Changing a minibinder against a bacterial HEPN domain protein

The target was a bacterial HEPN domain protein, or possibly a single domain of it. Its binding site ran from a loop at residues 57 to 61, along a helix bearing L63, Y64 and E67, through a loop containing K72, and onto a helix bearing K75, D78, T82, N85 and S86.

Target sequence: METKAAAEWFKQAAYDIKSAETLFLKKQYIHCVFFCHLALEKTLKGIYVKKKGELPARTHNLLYFVEKLELKPEKEMDDFLTDLNSMSIPTRYPDSLAKMAKVFTRKRTKEMLDKSKGALKWAESLI

Starting minibinder, 66 residues: MTDAEKSRYWARVLARLRARVKRLDPKPEQGPDAWGYYDHAARNLRLGRFDAVRQLARMLRGVLDQ

Co-folded model of the target and the binder:
Amino acid sequence: METKAAAEWFKQAAYDIKSAETLFLKKQYIHCVFFCHLALEKTLKGIYVKKKGELPARTHNLLYFVEKLELKPEKEMDDFLTDLNSMSIPTRYPDSLAKMAKVFTRKRTKEMLDKSKGALKWAESLI
Amino acid sequence: MTDAEKSRYWARVLARLRARVKRLDPKPEQGPDAWGYYDHAARNLRLGRFDAVRQLARMLRGVLDQ
Repeated sequence: METKAAAEWFKQAAYDIKSAETLFLKKQYIHCVFFCHLALEKTLKGIYVKKKGELPARTHNLLYFVEKLELKPEKEMDDFLTDLNSMSIPTRYPDSLAKMAKVFTRKRTKEMLDKSKGALKWAESLI
Repeated sequence: MTDAEKSRYWARVLARLRARVKRLDPKPEQGPDAWGYYDHAARNLRLGRFDAVRQLARMLRGVLDQ
């Protein structure tokens, strides 16, 4: 079975966070948050491959990897990762774009984007 | 509720949810999703972070009710 190397996971995560920044500038706030989550998912999967040498579980749940890797984030980072994780399904399969647009205001999306960049740096420091 | 009462309450809630996770006959992604929420909730309970436990329990129920 072909397994993506850790470096490739990290490369694709960097591509995804750049996509999130572009989408923010284009006011595509739902998709900006989707790519924030995806960037963190790929980063955590890359860390998993590097530390375990195994195929990462097929999940979008960031918290699965946080616990499997015993990362133990402090309260503020923990709260953010939980919040971002709760947005995985809505940003992939929203019930209504109108409802999601009300949730993902410019201000909230900017906060999510900035915190996601901080979380990526935090995760990278654990390599 | 006091912190001791919250701790006992959420410990019982998580014990029931854990039993449901163990009985899960999951689609490929449900198992890691469920265990991820459970394990994270359990750690937050040990740290006394009850608001986080409430949120994570809700997410876990969402996975189990699919």

All structures and binding effects here were computed, not measured, and could be mistaken. Each candidate was made from the best design so far, called the working design, and compared with it.

The first candidate carried H40→M in the binder's second helix, where histidine lay against target L63 and E67 and hydrogen-bonded to E67 and D78. Per the model, the change probably lowered affinity sharply. No reliable complex emerged. Methionine could offer bulk but no hydrogen bond donor, which likely suited these acidic neighbors poorly.

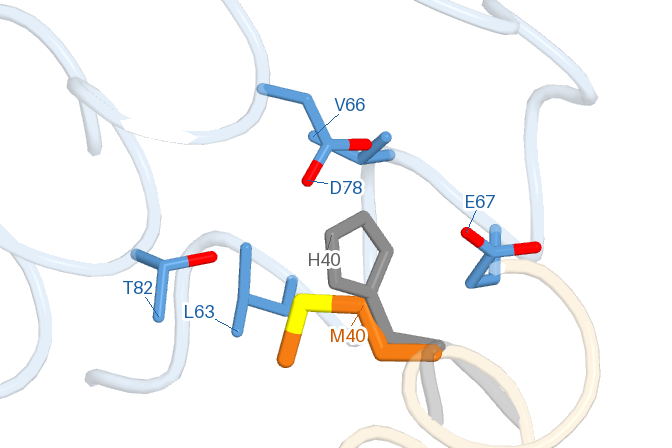
H40→M overlaid on the earlier pose near target L63, E67 and D78, with the old side chain gray, the new one orange and target residues blue. Here and below, any dashes link polar atoms that lie close in one sampled model; the discussion ignores those that don't recur across predictions.

D39→N replaced a binder aspartate, also in the second helix, that rested against target E67. The modeled complex suggested looser binding than the working design's. Asparagine still touched E67, while binder Y37 lost contact with target N61. Removing a negative charge beside a glutamate might have been expected to help, and the contacts did not explain why it failed to.

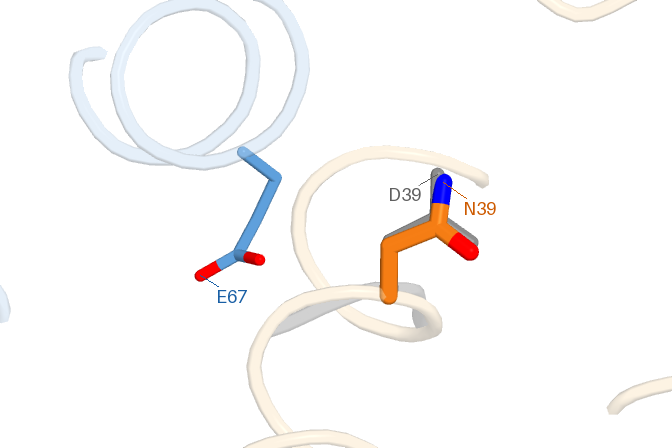
D39→N beside target E67.

R43→E reversed the charge of a second-helix binder residue that formed salt bridges with target E67 and D78 and lay against K72. The change was predicted to be strongly affinity-reducing. The binder could not be placed with confidence, probably because a carboxylate between acidic target residues turned attraction into repulsion.

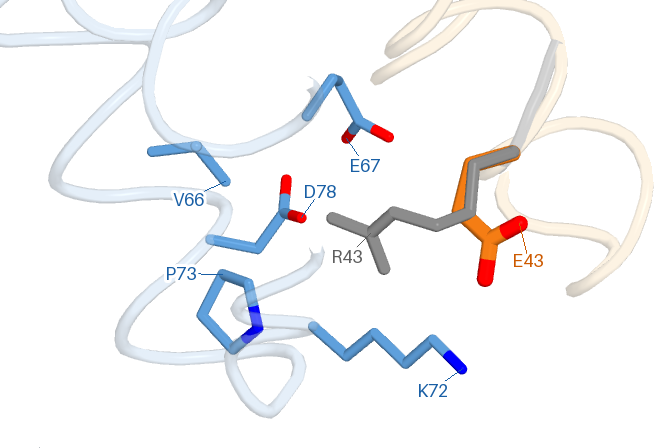
R43→E overlaid on the earlier pose near target E67, K72 and D78.

D39→K put a positive charge where the binder's aspartate touched target E67. In the prediction, this candidate fell far short of the working design. Lysine touched E67 without forming a salt bridge, and binder R43 stopped packing against that glutamate. The aspartate, one helical turn from R43, may have helped position the arginine.

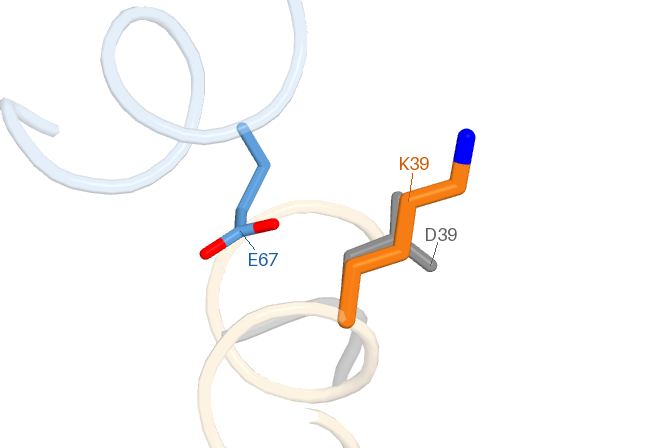
D39→K beside target E67.

N44→Q lengthened a second-helix binder side chain that only grazed target D78. According to the structural model, the change increased binding. Glutamine lay against D78 and hydrogen-bonded to it, so the extra methylene apparently brought the amide within reach of the carboxylate. This candidate became the working design.

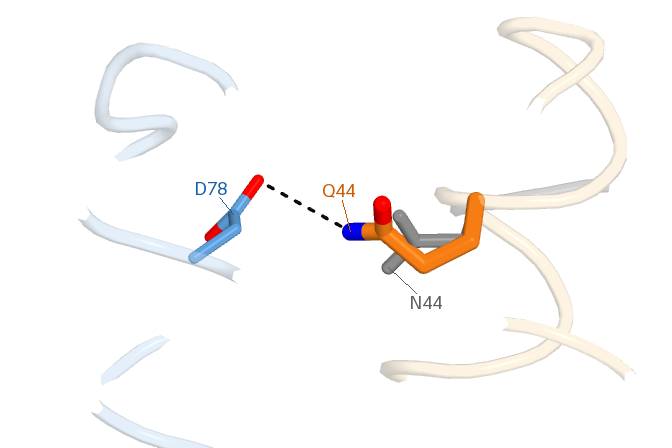
N44→Q beside target D78.

R49→Q altered the loop after the binder's second helix, where arginine rested on target K75 and formed a salt bridge with D78. Predicted affinity was severely compromised, and no dependable binding arrangement was found. Shorter and uncharged, glutamine presumably could not replace the ionic link to D78.

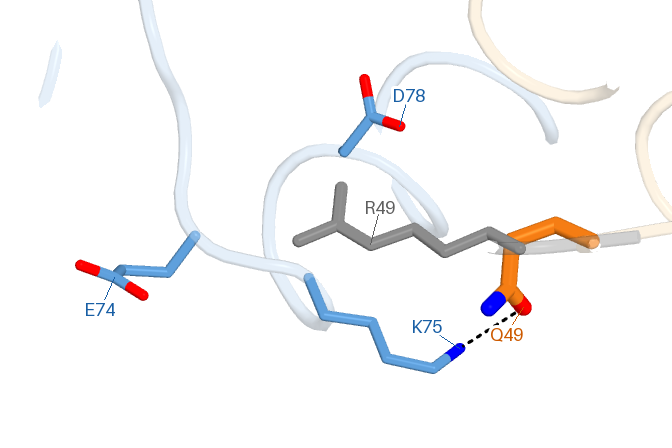
R49→Q near target E74, K75 and D78.

M59→A trimmed a residue in the binder's third helix that lay against target S86. Per the model, affinity probably stayed about the same. Alanine made no consistent target contact, and binder Y37 lost its contact with target N61, suggesting that these contacts contributed little. The working design kept its methionine.

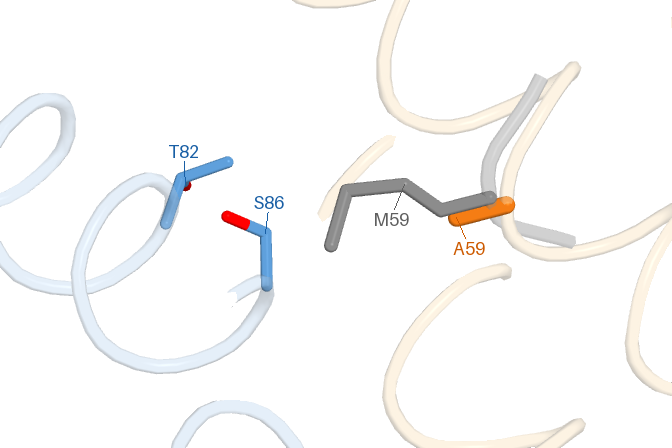
M59→A near target T82 and S86.

H40→L replaced the binder histidine, which now contacted target L63, E67 and D78 and hydrogen-bonded to E67. The modeling suggested much looser binding and gave no trustworthy complex. Like methionine, leucine was nonpolar, which supported the idea that this position needed a polar group to satisfy the surrounding carboxylates.

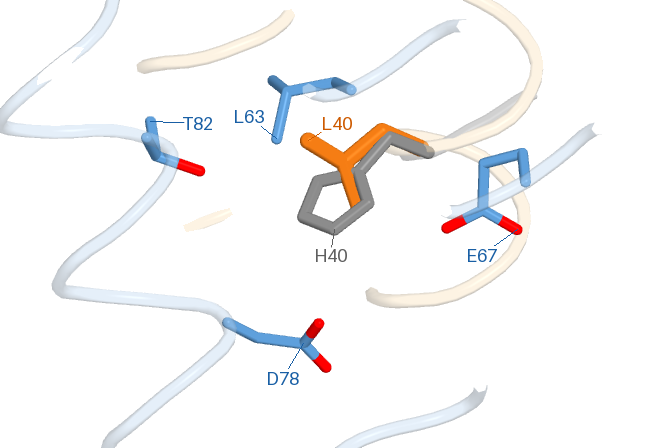
H40→L overlaid on the earlier pose near target L63, E67, D78 and T82.

P32→L changed a proline early in the binder's second helix that sat against target A57, T59 and Y64. The change was predicted to be affinity-enhancing. Leucine touched the same residues, so new partners did not account for the gain. Its larger nonpolar side chain may have fitted more snugly against their methyl groups and aromatic ring. The working design now carried both L32 and Q44.

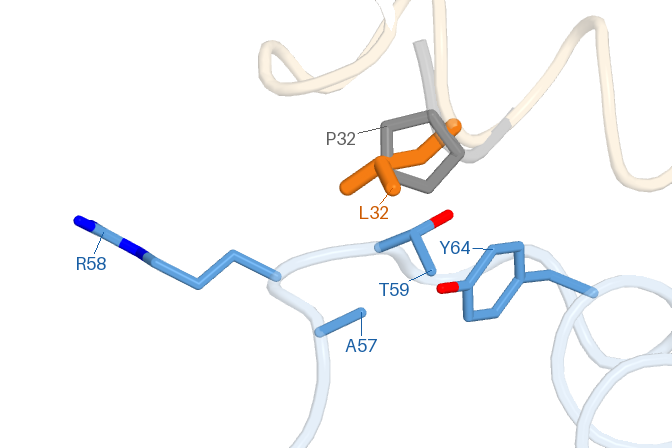
P32→L near target A57, T59 and Y64.

D39→M placed a long nonpolar side chain where the binder's aspartate met target E67. This candidate was predicted to underperform the working design. Methionine reached target Y64 as well as E67, and binder L32 gained contact with target R58, yet the added packing did not pay. As with asparagine and lysine, the missing carboxylate may have mattered within the binder itself.

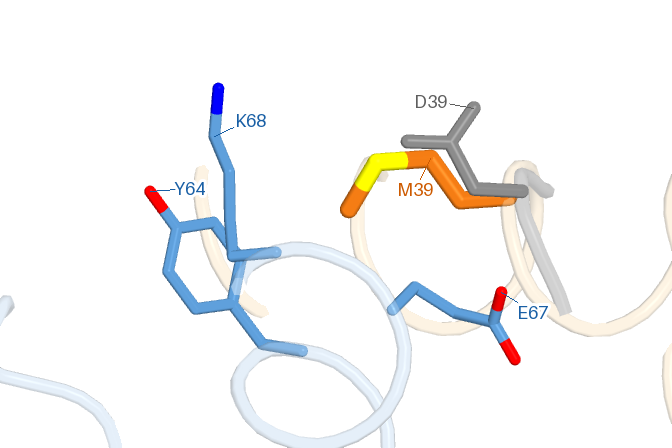
D39→M near target Y64, E67 and K68.

R43→K kept the positive charge of the binder arginine that linked target E67 and D78 and touched K72. According to the structural model, binding decreased greatly. Lysine retained the salt bridge to E67 and hydrogen-bonded to the backbone of target L71, but lost D78 and K72. Binder H40 exchanged its hydrogen bond to target T82 for one to D78, and binder L32 left target A57. Charge alone seemed insufficient: arginine's broad guanidinium group could span both acids, whereas lysine's compact amine apparently could not.

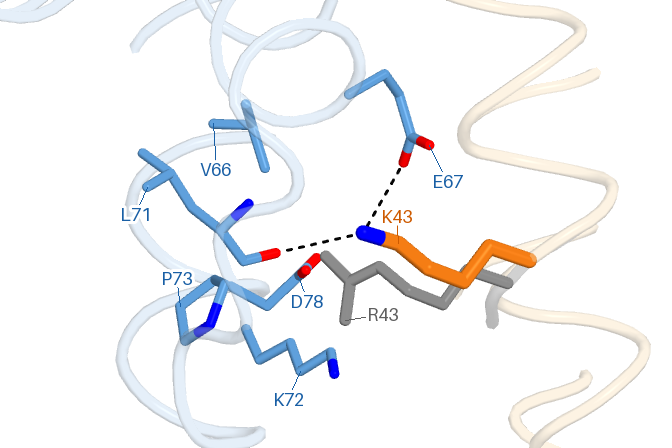
R43→K near target E67, L71, K72 and D78.

Q44→K introduced a charge where the binder's glutamine touched and hydrogen-bonded to target D78. Computed affinity was badly compromised. Lysine did form a salt bridge with D78, but binder R43 lost its own and bonded to the target's L71 backbone, while binder H40 again switched from T82 to D78. With binder R43 and R49 already serving that aspartate, another cation probably competed with them where a neutral amide had fitted in.

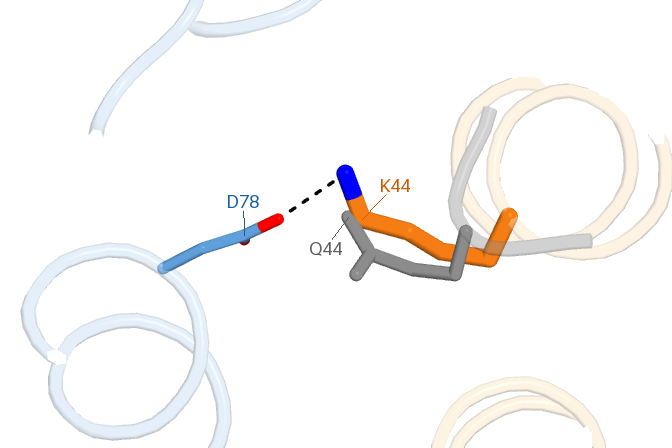
Q44→K beside target D78.

D33→S shortened a second-helix binder residue that hydrogen-bonded to target T59 and also made a backbone hydrogen bond with target N61. Per the model, affinity probably dropped steeply, and the binder's placement became uncertain. Serine could form hydrogen bonds, but it likely lacked the reach or charge to hold this target loop.

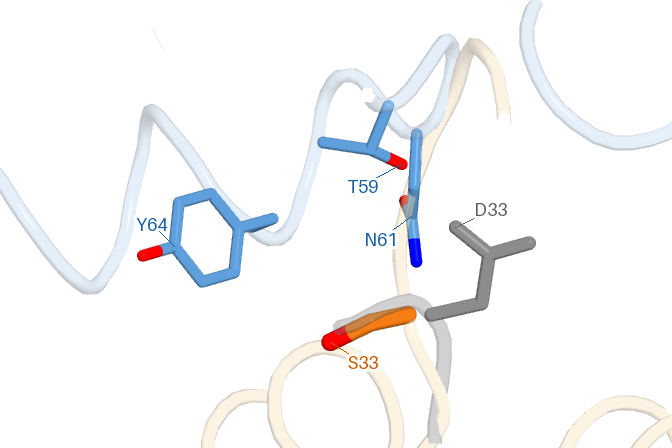
D33→S overlaid on the earlier pose near target T59, N61 and Y64.

R43→N substituted a short amide for the binder arginine spanning target E67 and D78. The modeled complex suggested far looser binding. Asparagine merely brushed E67, binder H40 traded its bond to target T82 for one to D78, and neither H40 nor binder Q44 remained packed against D78. Losing the salt bridges evidently unsettled neighboring contacts too.

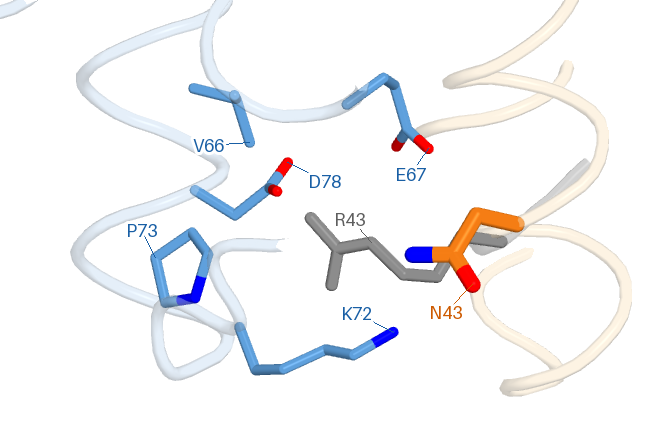
R43→N near target E67, K72 and D78.

R43→Q tried a longer amide in place of the same binder arginine and its salt bridges to target E67 and D78. The change was predicted to be strongly affinity-reducing. Glutamine also scarcely reached E67. Binder H40 again moved its bond from target T82 to D78, binder Q44 no longer packed against D78, and binder L32 lost target T59. The length that had helped at position 44 seemed inadequate here without a guanidinium group.

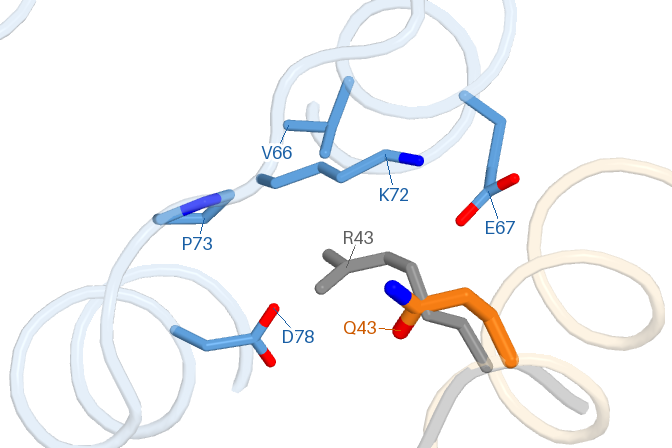
R43→Q near target E67, K72 and D78.

R43→Y put an aromatic ring where the binder arginine lay along target E67 and K72 and paired with E67 and D78. This candidate was predicted to perform far below the working design, with no well-defined complex. Tyrosine offered size and a hydroxyl group, but presumably neither could stand in for a positive charge shared between the acids.

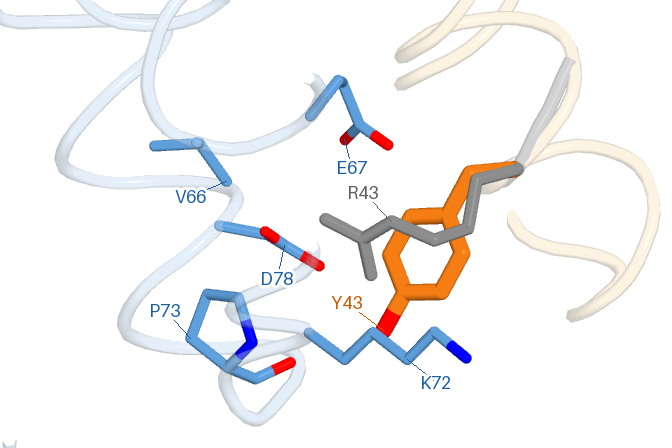
R43→Y overlaid on the earlier pose near target E67, K72 and D78.

D33→A removed the carboxylate from the binder residue bonded to target T59 and N61. According to the structural model, binding decreased drastically, and no convincing complex was obtained. Alanine generally favors helices but has no side-chain hydrogen bond acceptor. Together with the serine result, this suggested that the carboxylate anchored this end of the interface.

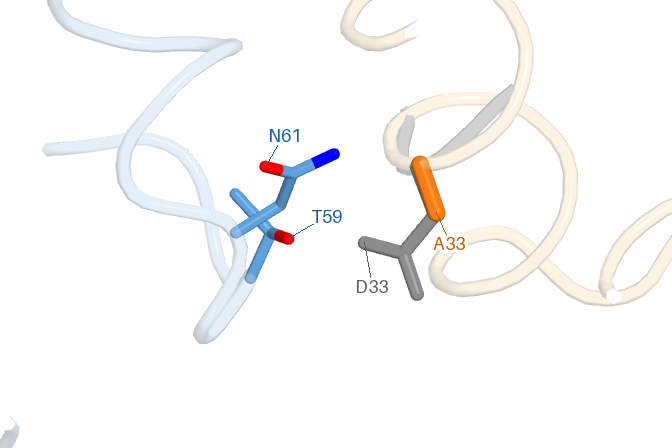
D33→A overlaid on the earlier pose near target T59 and N61.

E29→F changed a glutamate near the start of the binder's second helix that only lightly touched target R58, T59 and H60. Predicted affinity was heavily compromised. Phenylalanine packed against R58 and T59, while binder L32 lost target A57. The ring may have disturbed the leucine's fit, or the glutamate's charge may have complemented R58 at a distance; the contacts did not settle which.

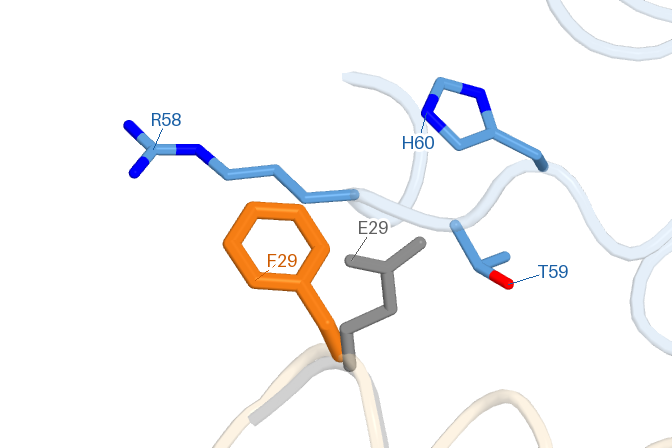
E29→F near target R58, T59 and H60.

The best design overall carried N44→Q and P32→L, and was predicted to bind far better than the starting design, with a confidently modeled interface.

Final sequence: MTDAEKSRYWARVLARLRARVKRLDPKPEQGLDAWGYYDHAARQLRLGRFDAVRQLARMLRGVLDQ

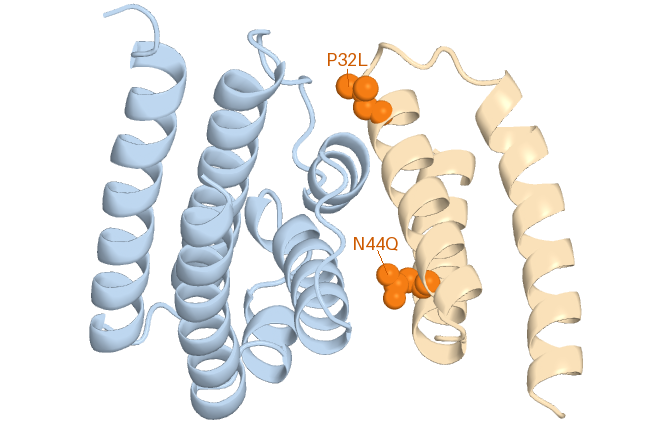
The final complex, with the target pale blue, the binder pale orange and the changed side chains, L32 and Q44, as orange spheres.

The predictions favored a binder that met the target's acidic pair, E67 and D78, with a precise polar arrangement. Binder position 43 needed arginine to span both, position 49 favored arginine to pair with D78, position 40 favored histidine's hydrogen bonding, and position 44 favored a neutral glutamine long enough to reach D78. At the other end of the site, they favored aspartate at binder position 33 for target T59 and N61, and a nonpolar leucine at 32 against target A57, T59 and Y64. Binder D39 and E29 were best left acidic among the options tried, for less certain reasons, whereas binder M59 tolerated trimming. Binder Y37, Q55 and L56 also touched the target but went untested.

The predictions argued against nonpolar residues at binder position 40, replacing either interface arginine, shortening D33, placing a bulky ring at 29, or crowding target D78 with another positive charge. A new contact or salt bridge was no guarantee of better predicted binding, particularly when it displaced an existing one.